Changing a nanobody against signal peptidase I

The target is signal peptidase I: MSPNVVVGNALAEGEMRRGWFMGHFLTPADDPRSLSHLEMKWAVHKAGEGRPEWATNTEATTLSILISGRFRIQFPDQEVVLKSEGDYVLWLPGVAHYWCAEIDSTILTIRWPSIPGDSMNLKSKAN

The starting nanobody, numbered sequentially along its chain, is: QVQLQESGGGLVQAGGSLRLSCAASGNISSFMMMGWYRQAPGKEREFVAAIFSDGYTSYADSVKGRFTISRDNAKNTVYLQMNSLKPEDTAVYYCASDGGAYWGQGTQVTVSS

This is the structural model for those sequences.
């Protein structure tokens, strides 16, 4: 049945889901990592990799923490650079954002709650 | 929509130098990042160099110390100075903004041994 203690590797477990290794999308539903309260992503990005489209979350708050590297996130009113291990940025639902890895970077991202269809792409950045 | 146009590619002997230019139709100071990528035949596109809005620059390990990225905001142009060129640098070089939001058409660099 479902174990009370789970030991794993976030990188390996997230491989099939673009780094997402905990959240509502995991099956079977009685797996301790199948959660509606939060979702977690272990993301490895190569230097120069970016998300060129603005994105937002309708319901979820997002926390991104730098594990290694140097990572830049653009918001409508400011630009944030995560450059030391443990640097983080938190943004509330509805906040538009996009990002680029300045060097090879590893980011732990946590979003809560974990809701199907909460993340959406917005229009391309205006010229 | 921003248009990007590369120039300055060509054939050069190993050890030589080239300077690539990327002219933008829009204001490049509004981009978070401008960068150069390259793709050799049969290989995936790889990152070469980038310059960010605050002037921070980043380079792939394979080109560090040989290539220098710079920009001239008044001319809306980003440059890639390529020194000590090697046959392995042979590729089509692309200029891009904001991690791939806009791409140029590419310019061929061929380094002969």
């Amino acid at each position: 049945m479902s174990p009370n203690v789970v030991v794993g590797n976030a990188l390996a477990e997230g491989e099939m889901r673009r780094g997402w290794f905990m959240g509502h999308f995991l099956t079977p539903a009685d797996d301790p990592r199948s959660l509606s309260h939060l979702e977690m992503k272990w993301a490895v990005h190569k230097a120069g990799e970016g998300r060129p489209e603005w994105a937002t979350n309708t319901e979820a708050t997002t926390l991104s923490i730098l594990i290694s590297g140097r990572f830049r996130i653009q918001f409508p009113d400011q630009e944030v650079v995560l450059k030391s291990e443990g640097d983080y940025v938190l943004w509330l639902p509805g906040v538009a954002h996009y990002w680029c890895a300045e060097i090879d970077s590893t980011i732990l991202t946590i979003r809560w709650p974990s809701i199907p269809g909460d993340s959406m792409n917005l229009k391309s950045k205006a010229n | 929509q921003v248009q990007l146009q590369e120039s300055g590619g060509g054939l050069v002997q190993a050890g030589g130098s080239l300077r690539l230019s990327c002219a933008a139709s829009g204001n490049i100071s509004s981009f978070m990042m401008m960068g150069w990528y390259r793709q050799a035949p049969g290989k995936e596109r790889e990152f070469v160099a980038a310059i960010f809005s605050d002037g921070y620059t980043s380079y792939a390990d394979s080109v560090k110390g040989r290539f220098t990225i710079s920009r001239d905001n008044a001319k809306n142009t980003v440059y890639l100075q390529m020194n000590s060129l090697k046959p392995e640098d042979t590729a089509v070089y692309y200029c891009a903004s904001d991690g791939g939001a806009y791409w140029g058409q590419g310019t061929q660099v061929t380094v002969s041994s």

All structures and outcomes here are computed predictions of binding, not measurements.

The first design makes the change A101Y in the nanobody's CDR3, where the alanine rests against target P52. The modelled interface deteriorates. The tyrosine reaches target E53 and Y98 as well as P52, while binder D98 now hydrogen bonds to target Y98 through backbone instead of side chains. That rearrangement may cost more than the ring adds. The starting sequence remains the reference.

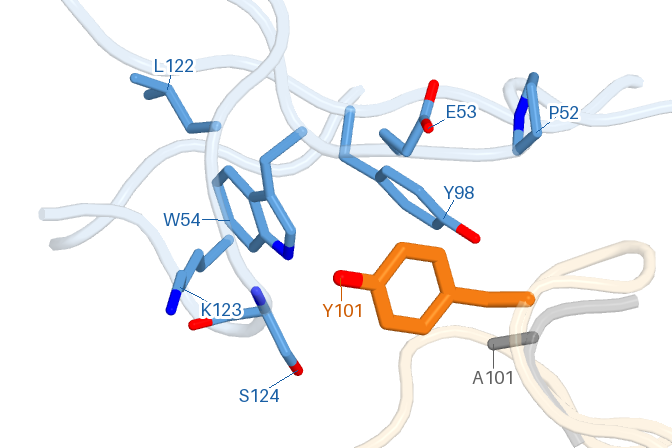
A101Y near target P52, E53 and Y98, with the old side chain in gray, the new one in orange and target residues in blue. Dashes in these pictures mark polar contacts in a single prediction; some don't hold up in repeat predictions, and the text doesn't count them.

S30R changes a CDR1 serine whose backbone hydrogen bonds to target K125. By the model, this design is more likely to bind. The arginine finds no lasting partner, although nearby binder M32 gains contact with target E79. The benefit may be indirect, since the arginine's own contacts do not explain it. This design becomes the reference.

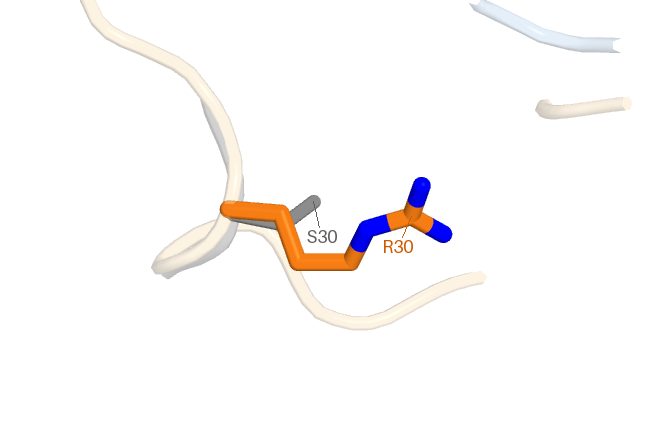
S30R, with no target residue close enough to draw.

The next design combines D98R and A101Y in CDR3. The aspartate lies against target Y98, hydrogen bonds to it and forms a salt bridge with target K125, while the alanine only grazes target P52. The modelled interface improves, and both changes are carried forward. R98 hydrogen bonds to the backbone of target G48, G50 and R51 and lies along G50, Y98 and C100, and Y101 sits on target P52. Binder M32 and M33 lose contact with target E79 and C100, respectively. Arginine's guanidinium is well suited to a loop with exposed carbonyls, but this design alone cannot divide the credit between the changes.

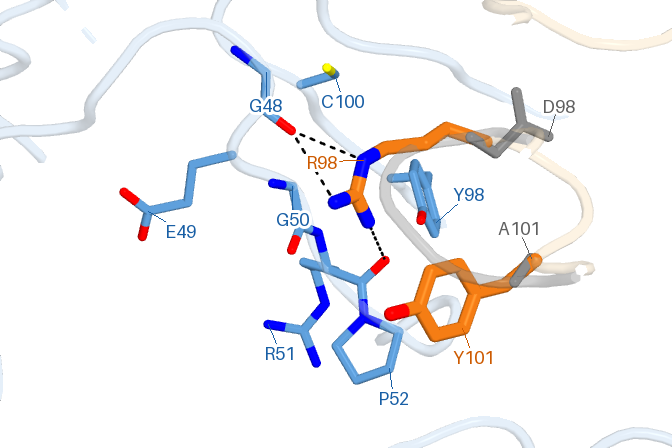
D98R and A101Y beside the target's G48 to P52 loop, Y98 and C100.

G100E replaces a CDR3 glycine that just brushes target W54. The model rates this design more likely to bind, making it the new reference. The glutamate has no persistent target contact, but the backbone of neighboring binder G99 now hydrogen bonds to target W54. Replacing a flexible glycine may settle the loop in a shape that allows this bond.

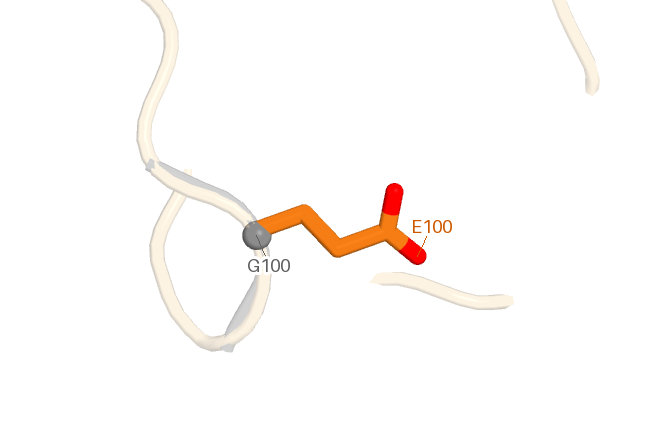
G100E, with no target residue near enough to be shown.

R98D restores the original aspartate. In the reference, the arginine bonds to the backbone of target G48, G50 and R51, touches G50, Y98 and C100, and also hydrogen bonds to Y98. Binding becomes far less likely, by the model, which cannot place the nanobody with confidence. A short, negative side chain has no hydrogens to offer the loop's carbonyls, so the reference probably depends heavily on its arginine.

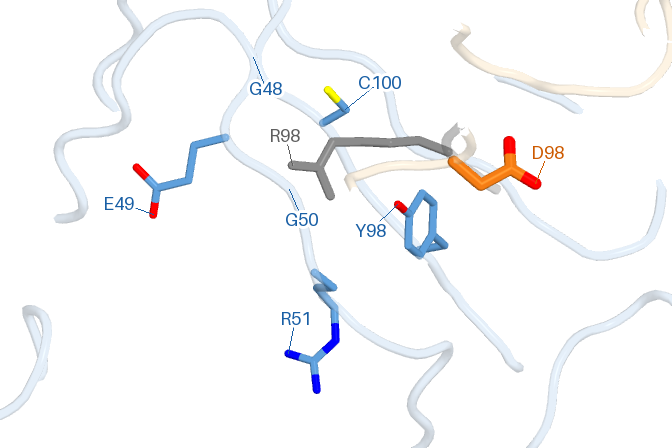
R98D with target G48, E49, G50, R51, Y98 and C100.

R98N puts a neutral amide in place of the same arginine, with its bonds to the target's G48 to R51 loop. The modelled interface deteriorates sharply. The asparagine touches and hydrogen bonds to target Y98 and bonds to the backbone of target W99, and binder M33 regains target C100. The bonds to the loop are gone, however, which suggests that a hydrogen bond donor here also needs reach.

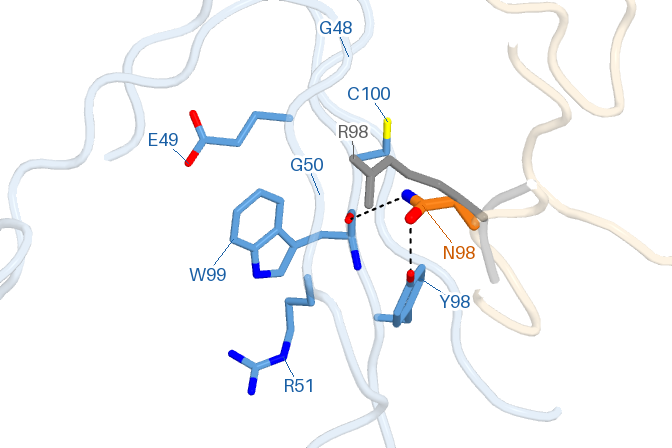
R98N among target G48 to R51, Y98, W99 and C100.

F52Y in CDR2 comes together with G99V in CDR3. The phenylalanine lies against target R72, C100 and E102, and the glycine's backbone bonds to target W54. This pair is much less likely to bind, according to the model. Y52 keeps the same partners as the phenylalanine. V99 touches target W54, Q74 and Y98 but lacks the backbone bond, and binder M32 loses its contact with target Q74. The contacts change around the valine, making it the more obvious suspect, though the new hydroxyl could also contribute.

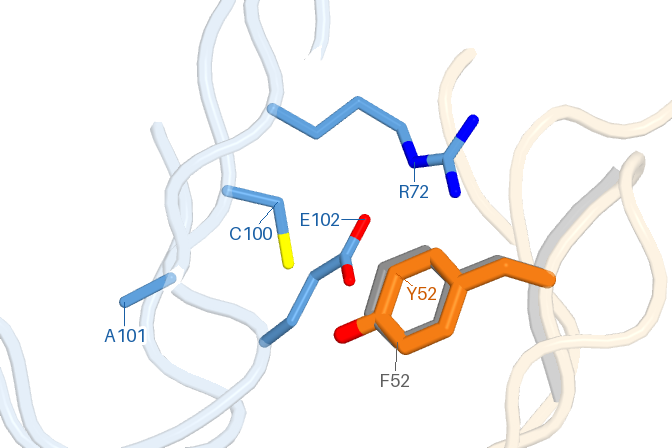
F52Y beside target R72, C100, A101 and E102.

Y101A removes the CDR3 ring that rests on target P52. The modelled interface is essentially unchanged. The alanine makes only glancing contact with the proline, and binder R98 loses its bonds to the backbone of target G50 and R51. The ring and those particular bonds appear dispensable here, which points to D98R as the useful half of the earlier pair. The reference keeps Y101.

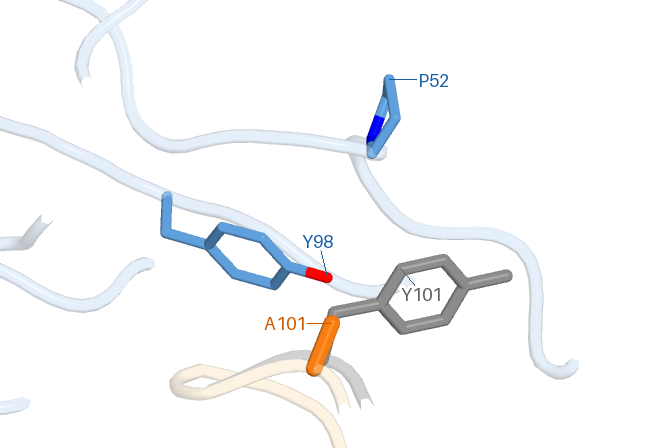
Y101A next to target P52 and Y98.

F52I exchanges the CDR2 ring that meets target R72, C100 and E102 for a branched aliphatic side chain. The model finds binding far less likely and settles on no reliable arrangement of the complex. Hydrophobicity alone seems insufficient. A flat ring can lie along the arginine and glutamate side chains while covering the cysteine, a fit that isoleucine probably cannot reproduce.

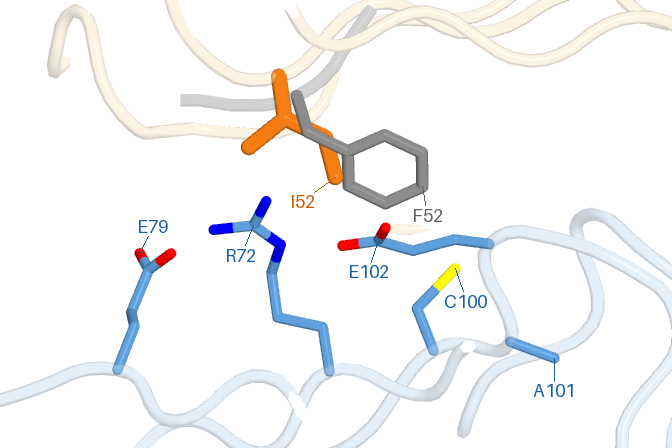
F52I laid onto the reference pose, with target R72, E79, C100 and E102.

Another design pairs Y56L with Y101W. Y56, in CDR2, leans on target R70 and E102, and Y101 on target P52. The modelled interface deteriorates greatly, leaving no trustworthy placement from which to read contacts. Leucine may be a poor substitute for a ring beside those long charged side chains, or tryptophan may be too bulky by the proline. The two effects cannot be separated.

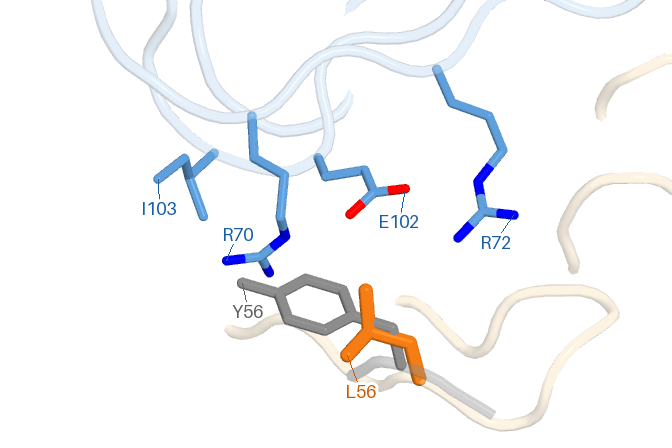
Y56L with target R70, R72, E102 and I103.

R98W places a large aromatic where the arginine bonds to the target's G48 to R51 loop and lies against its Y98 and C100. By the model, the nanobody is much less likely to bind. The tryptophan touches target E49, G50, P52, W99 and C100, and binder Y101 reaches target E53. But the bonds to the loop disappear, as does a hydrogen bond from binder S53 to target R72. Covering this surface apparently does not make up for leaving its polar groups unpaired.

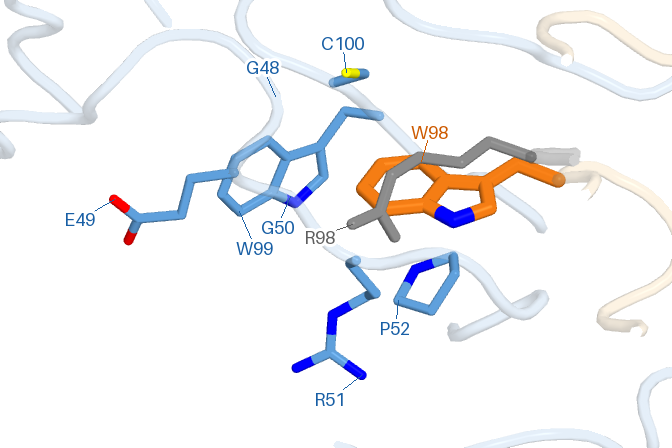
R98W against target G48 to P52, W99 and C100.

F52N and Y56F both alter CDR2, where F52 contacts target R72, C100 and E102, and Y56 contacts target R70 and E102. Predicted binding becomes far less likely, and the nanobody's position is uncertain. One change trades a ring for a small polar amide, while the other removes only a hydroxyl. The first is the larger chemical step, but the pair does not show which matters.

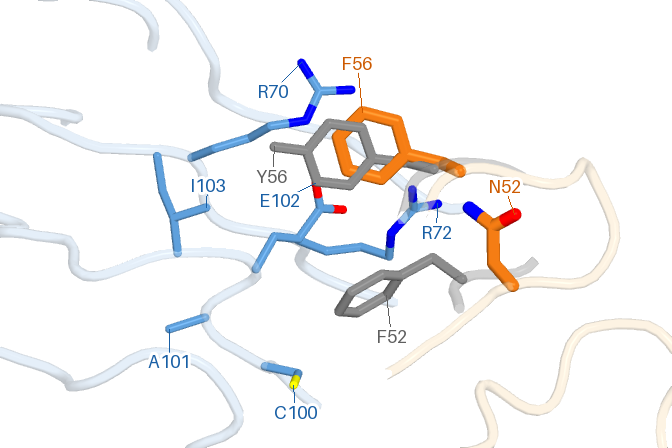
F52N and Y56F laid onto the reference pose, near target R70, R72, C100 and E102.

F52N is then made alone, replacing the ring against target R72, C100 and E102 while Y56 stays. The modelled interface again deteriorates severely, with no dependable docking. Asparagine could in principle hydrogen bond to the charged neighbors, but it probably leaves too much of the patch uncovered. This change is enough to account for the previous result, so the effect of Y56F remains unknown.

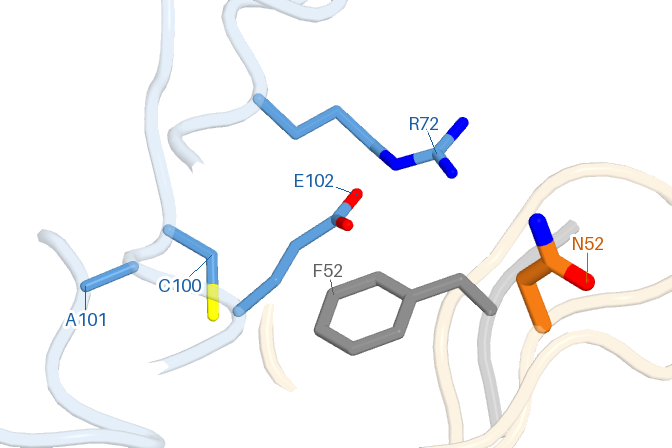
F52N superimposed on the reference pose, with target R72, C100, A101 and E102.

Y56D puts a carboxylate in place of the CDR2 tyrosine that lies against target R70 and E102. The design is far less likely to bind, by the model, and no convincing complex emerges. Although aspartate might seem a natural partner for R70, it gives up the ring's broad surface and brings negative charge close to E102. Either could explain the loss.

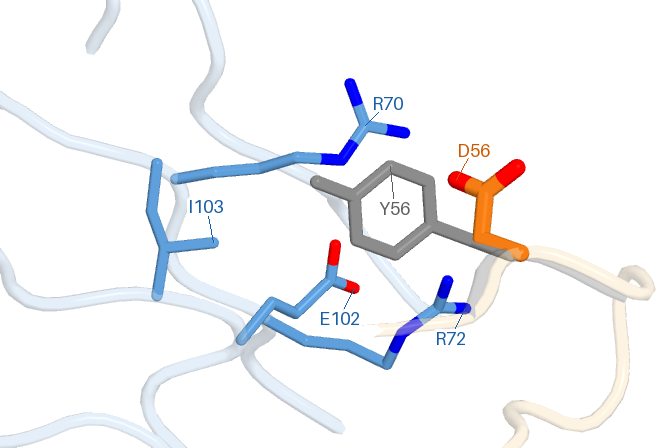
Y56D laid onto the reference pose, beside target R70, R72, E102 and I103.

S58Y enlarges a CDR2 serine that hydrogen bonds to the backbone of target E102. The modelled interface deteriorates drastically, and the model is unsure where the nanobody sits. Tyrosine also has a hydroxyl, but holds it much farther from the main chain. It probably cannot make the same close bond, and its ring may crowd the target.

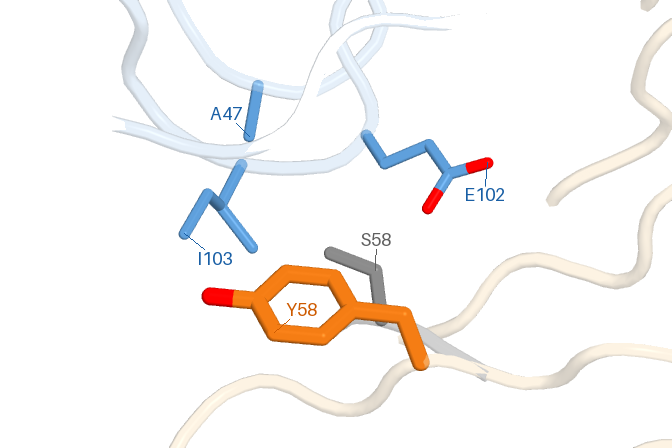
S58Y near target A47, E102 and I103.

R98F swaps the arginine, bonded to target Y98 and the G48 to R51 loop, for a ring with no polar atoms. The model makes this design much less likely to bind. The phenylalanine touches target G50, P52, W99 and C100 without forming hydrogen bonds. Binder G99 also loses its bond to target W54, and binder M32 its contact with target Q74. Taken with aspartate, asparagine and tryptophan, this suggests that the site needs arginine's combination of length, hydrogen bond donors and perhaps positive charge.

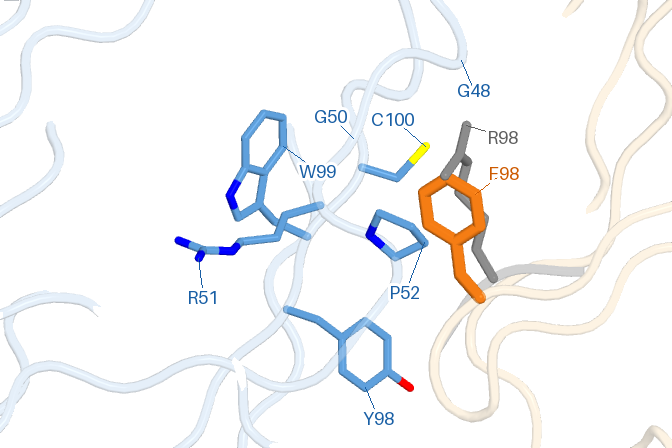
R98F with target G50, P52, Y98, W99 and C100.

F52I returns, now with S58R. The original phenylalanine covers target R72, C100 and E102, and the serine bonds to the backbone of that same glutamate. Binding is far less likely in the model, which offers no credible orientation. An arginine might have paired with target E102, but it does not rescue the isoleucine. Because F52I is so damaging alone, little can be concluded about S58R itself.

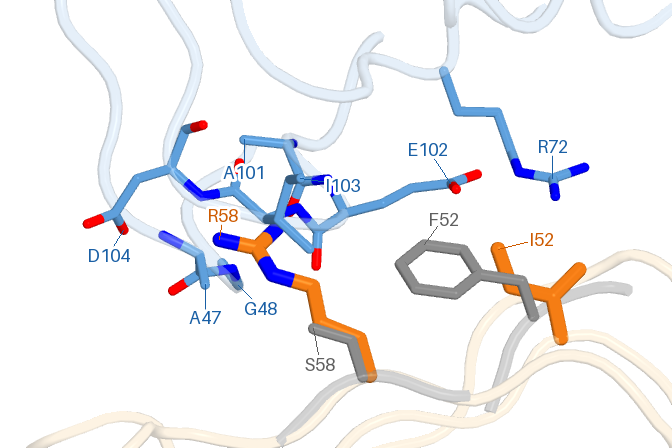
F52I and S58R laid onto the reference pose, near target A47, R72, E102 and D104.

G99L adds a side chain to the CDR3 glycine whose backbone bonds to target W54. The modelled interface deteriorates by a wide margin. Like the earlier valine, leucine touches target W54, Q74 and Y98, while the backbone bond and binder M32's contact with Q74 are lost. Binder R98 also lets go of target G50 and R51. The shared pattern suggests that bulk here keeps the loop from lying close to the target.

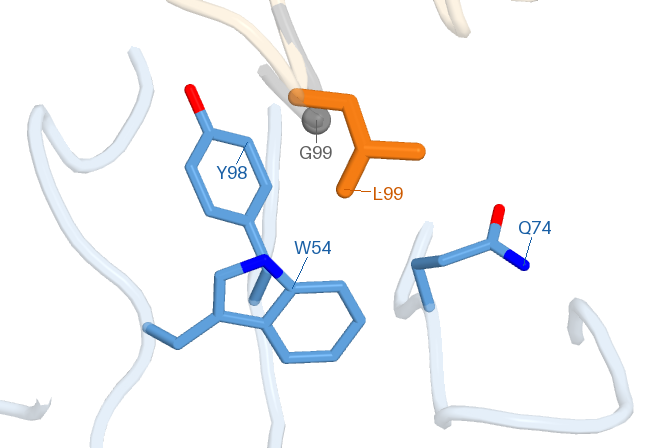
G99L among target W54, Q74 and Y98.

F52A trims the CDR2 ring against target R72, C100 and E102 to a methyl group. By the model, binding is far less likely, and the complex is not reliably defined. Alanine is unlikely to clash, so the simplest reading is that the ring itself supplies needed contact, consistent with the isoleucine and asparagine results.

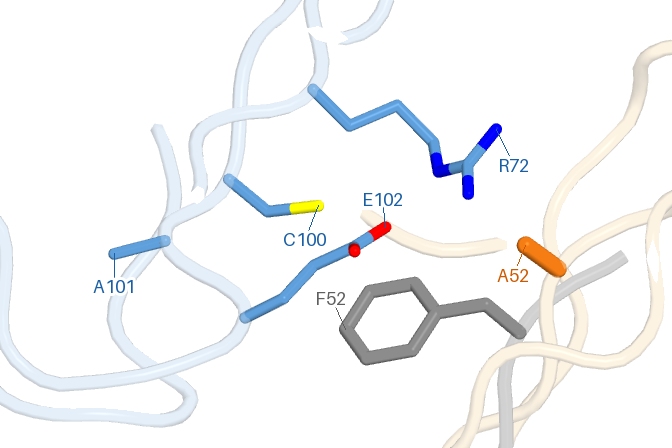
F52A with target R72, C100, A101 and E102.

The best design carries S30R, D98R, G100E and A101Y. By the model it is far more likely to bind than the starting nanobody, and its interface is predicted with confidence.

Its sequence is: QVQLQESGGGLVQAGGSLRLSCAASGNISRFMMMGWYRQAPGKEREFVAAIFSDGYTSYADSVKGRFTISRDNAKNTVYLQMNSLKPEDTAVYYCASRGEYYWGQGTQVTVSS

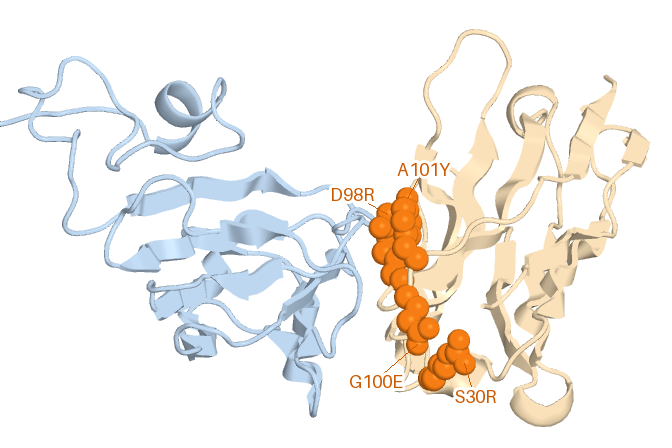
The final complex, with the target in pale blue, the binder in pale orange and the side chains that differ from the start as orange spheres.

The predictions favor a binder that covers the target's strand surface at R72, Y98 and C100 and hydrogen bonds to the adjoining loops. In CDR3, they favor arginine at binder position 98, reaching the backbone around target G48, over shorter polar or aromatic residues. They favor glycine at 99, beside target W54, over a bulky hydrophobic group. Binder position 101 accepts tyrosine or alanine about equally, while R30 and E100 appear to help without steady target contacts.

In CDR2, the predictions favor phenylalanine at 52 against target R72, C100 and E102, tyrosine at 56 against R70 and E102, and a small serine at 58 for the E102 backbone. The substitutions to avoid are aliphatic or small polar residues at 52, aspartate at 56 and a large ring at 58. The interface also includes binder M32 across the target's strands, binder S53 bonded to target R72 and E79, binder D54 in a salt bridge with target R72, and framework Y37 and F47 at the target's A47 and G48 loop, although none of these was varied. Throughout, the model favors keeping close backbone bonds and well-fitted rings over simply adding contact with larger side chains.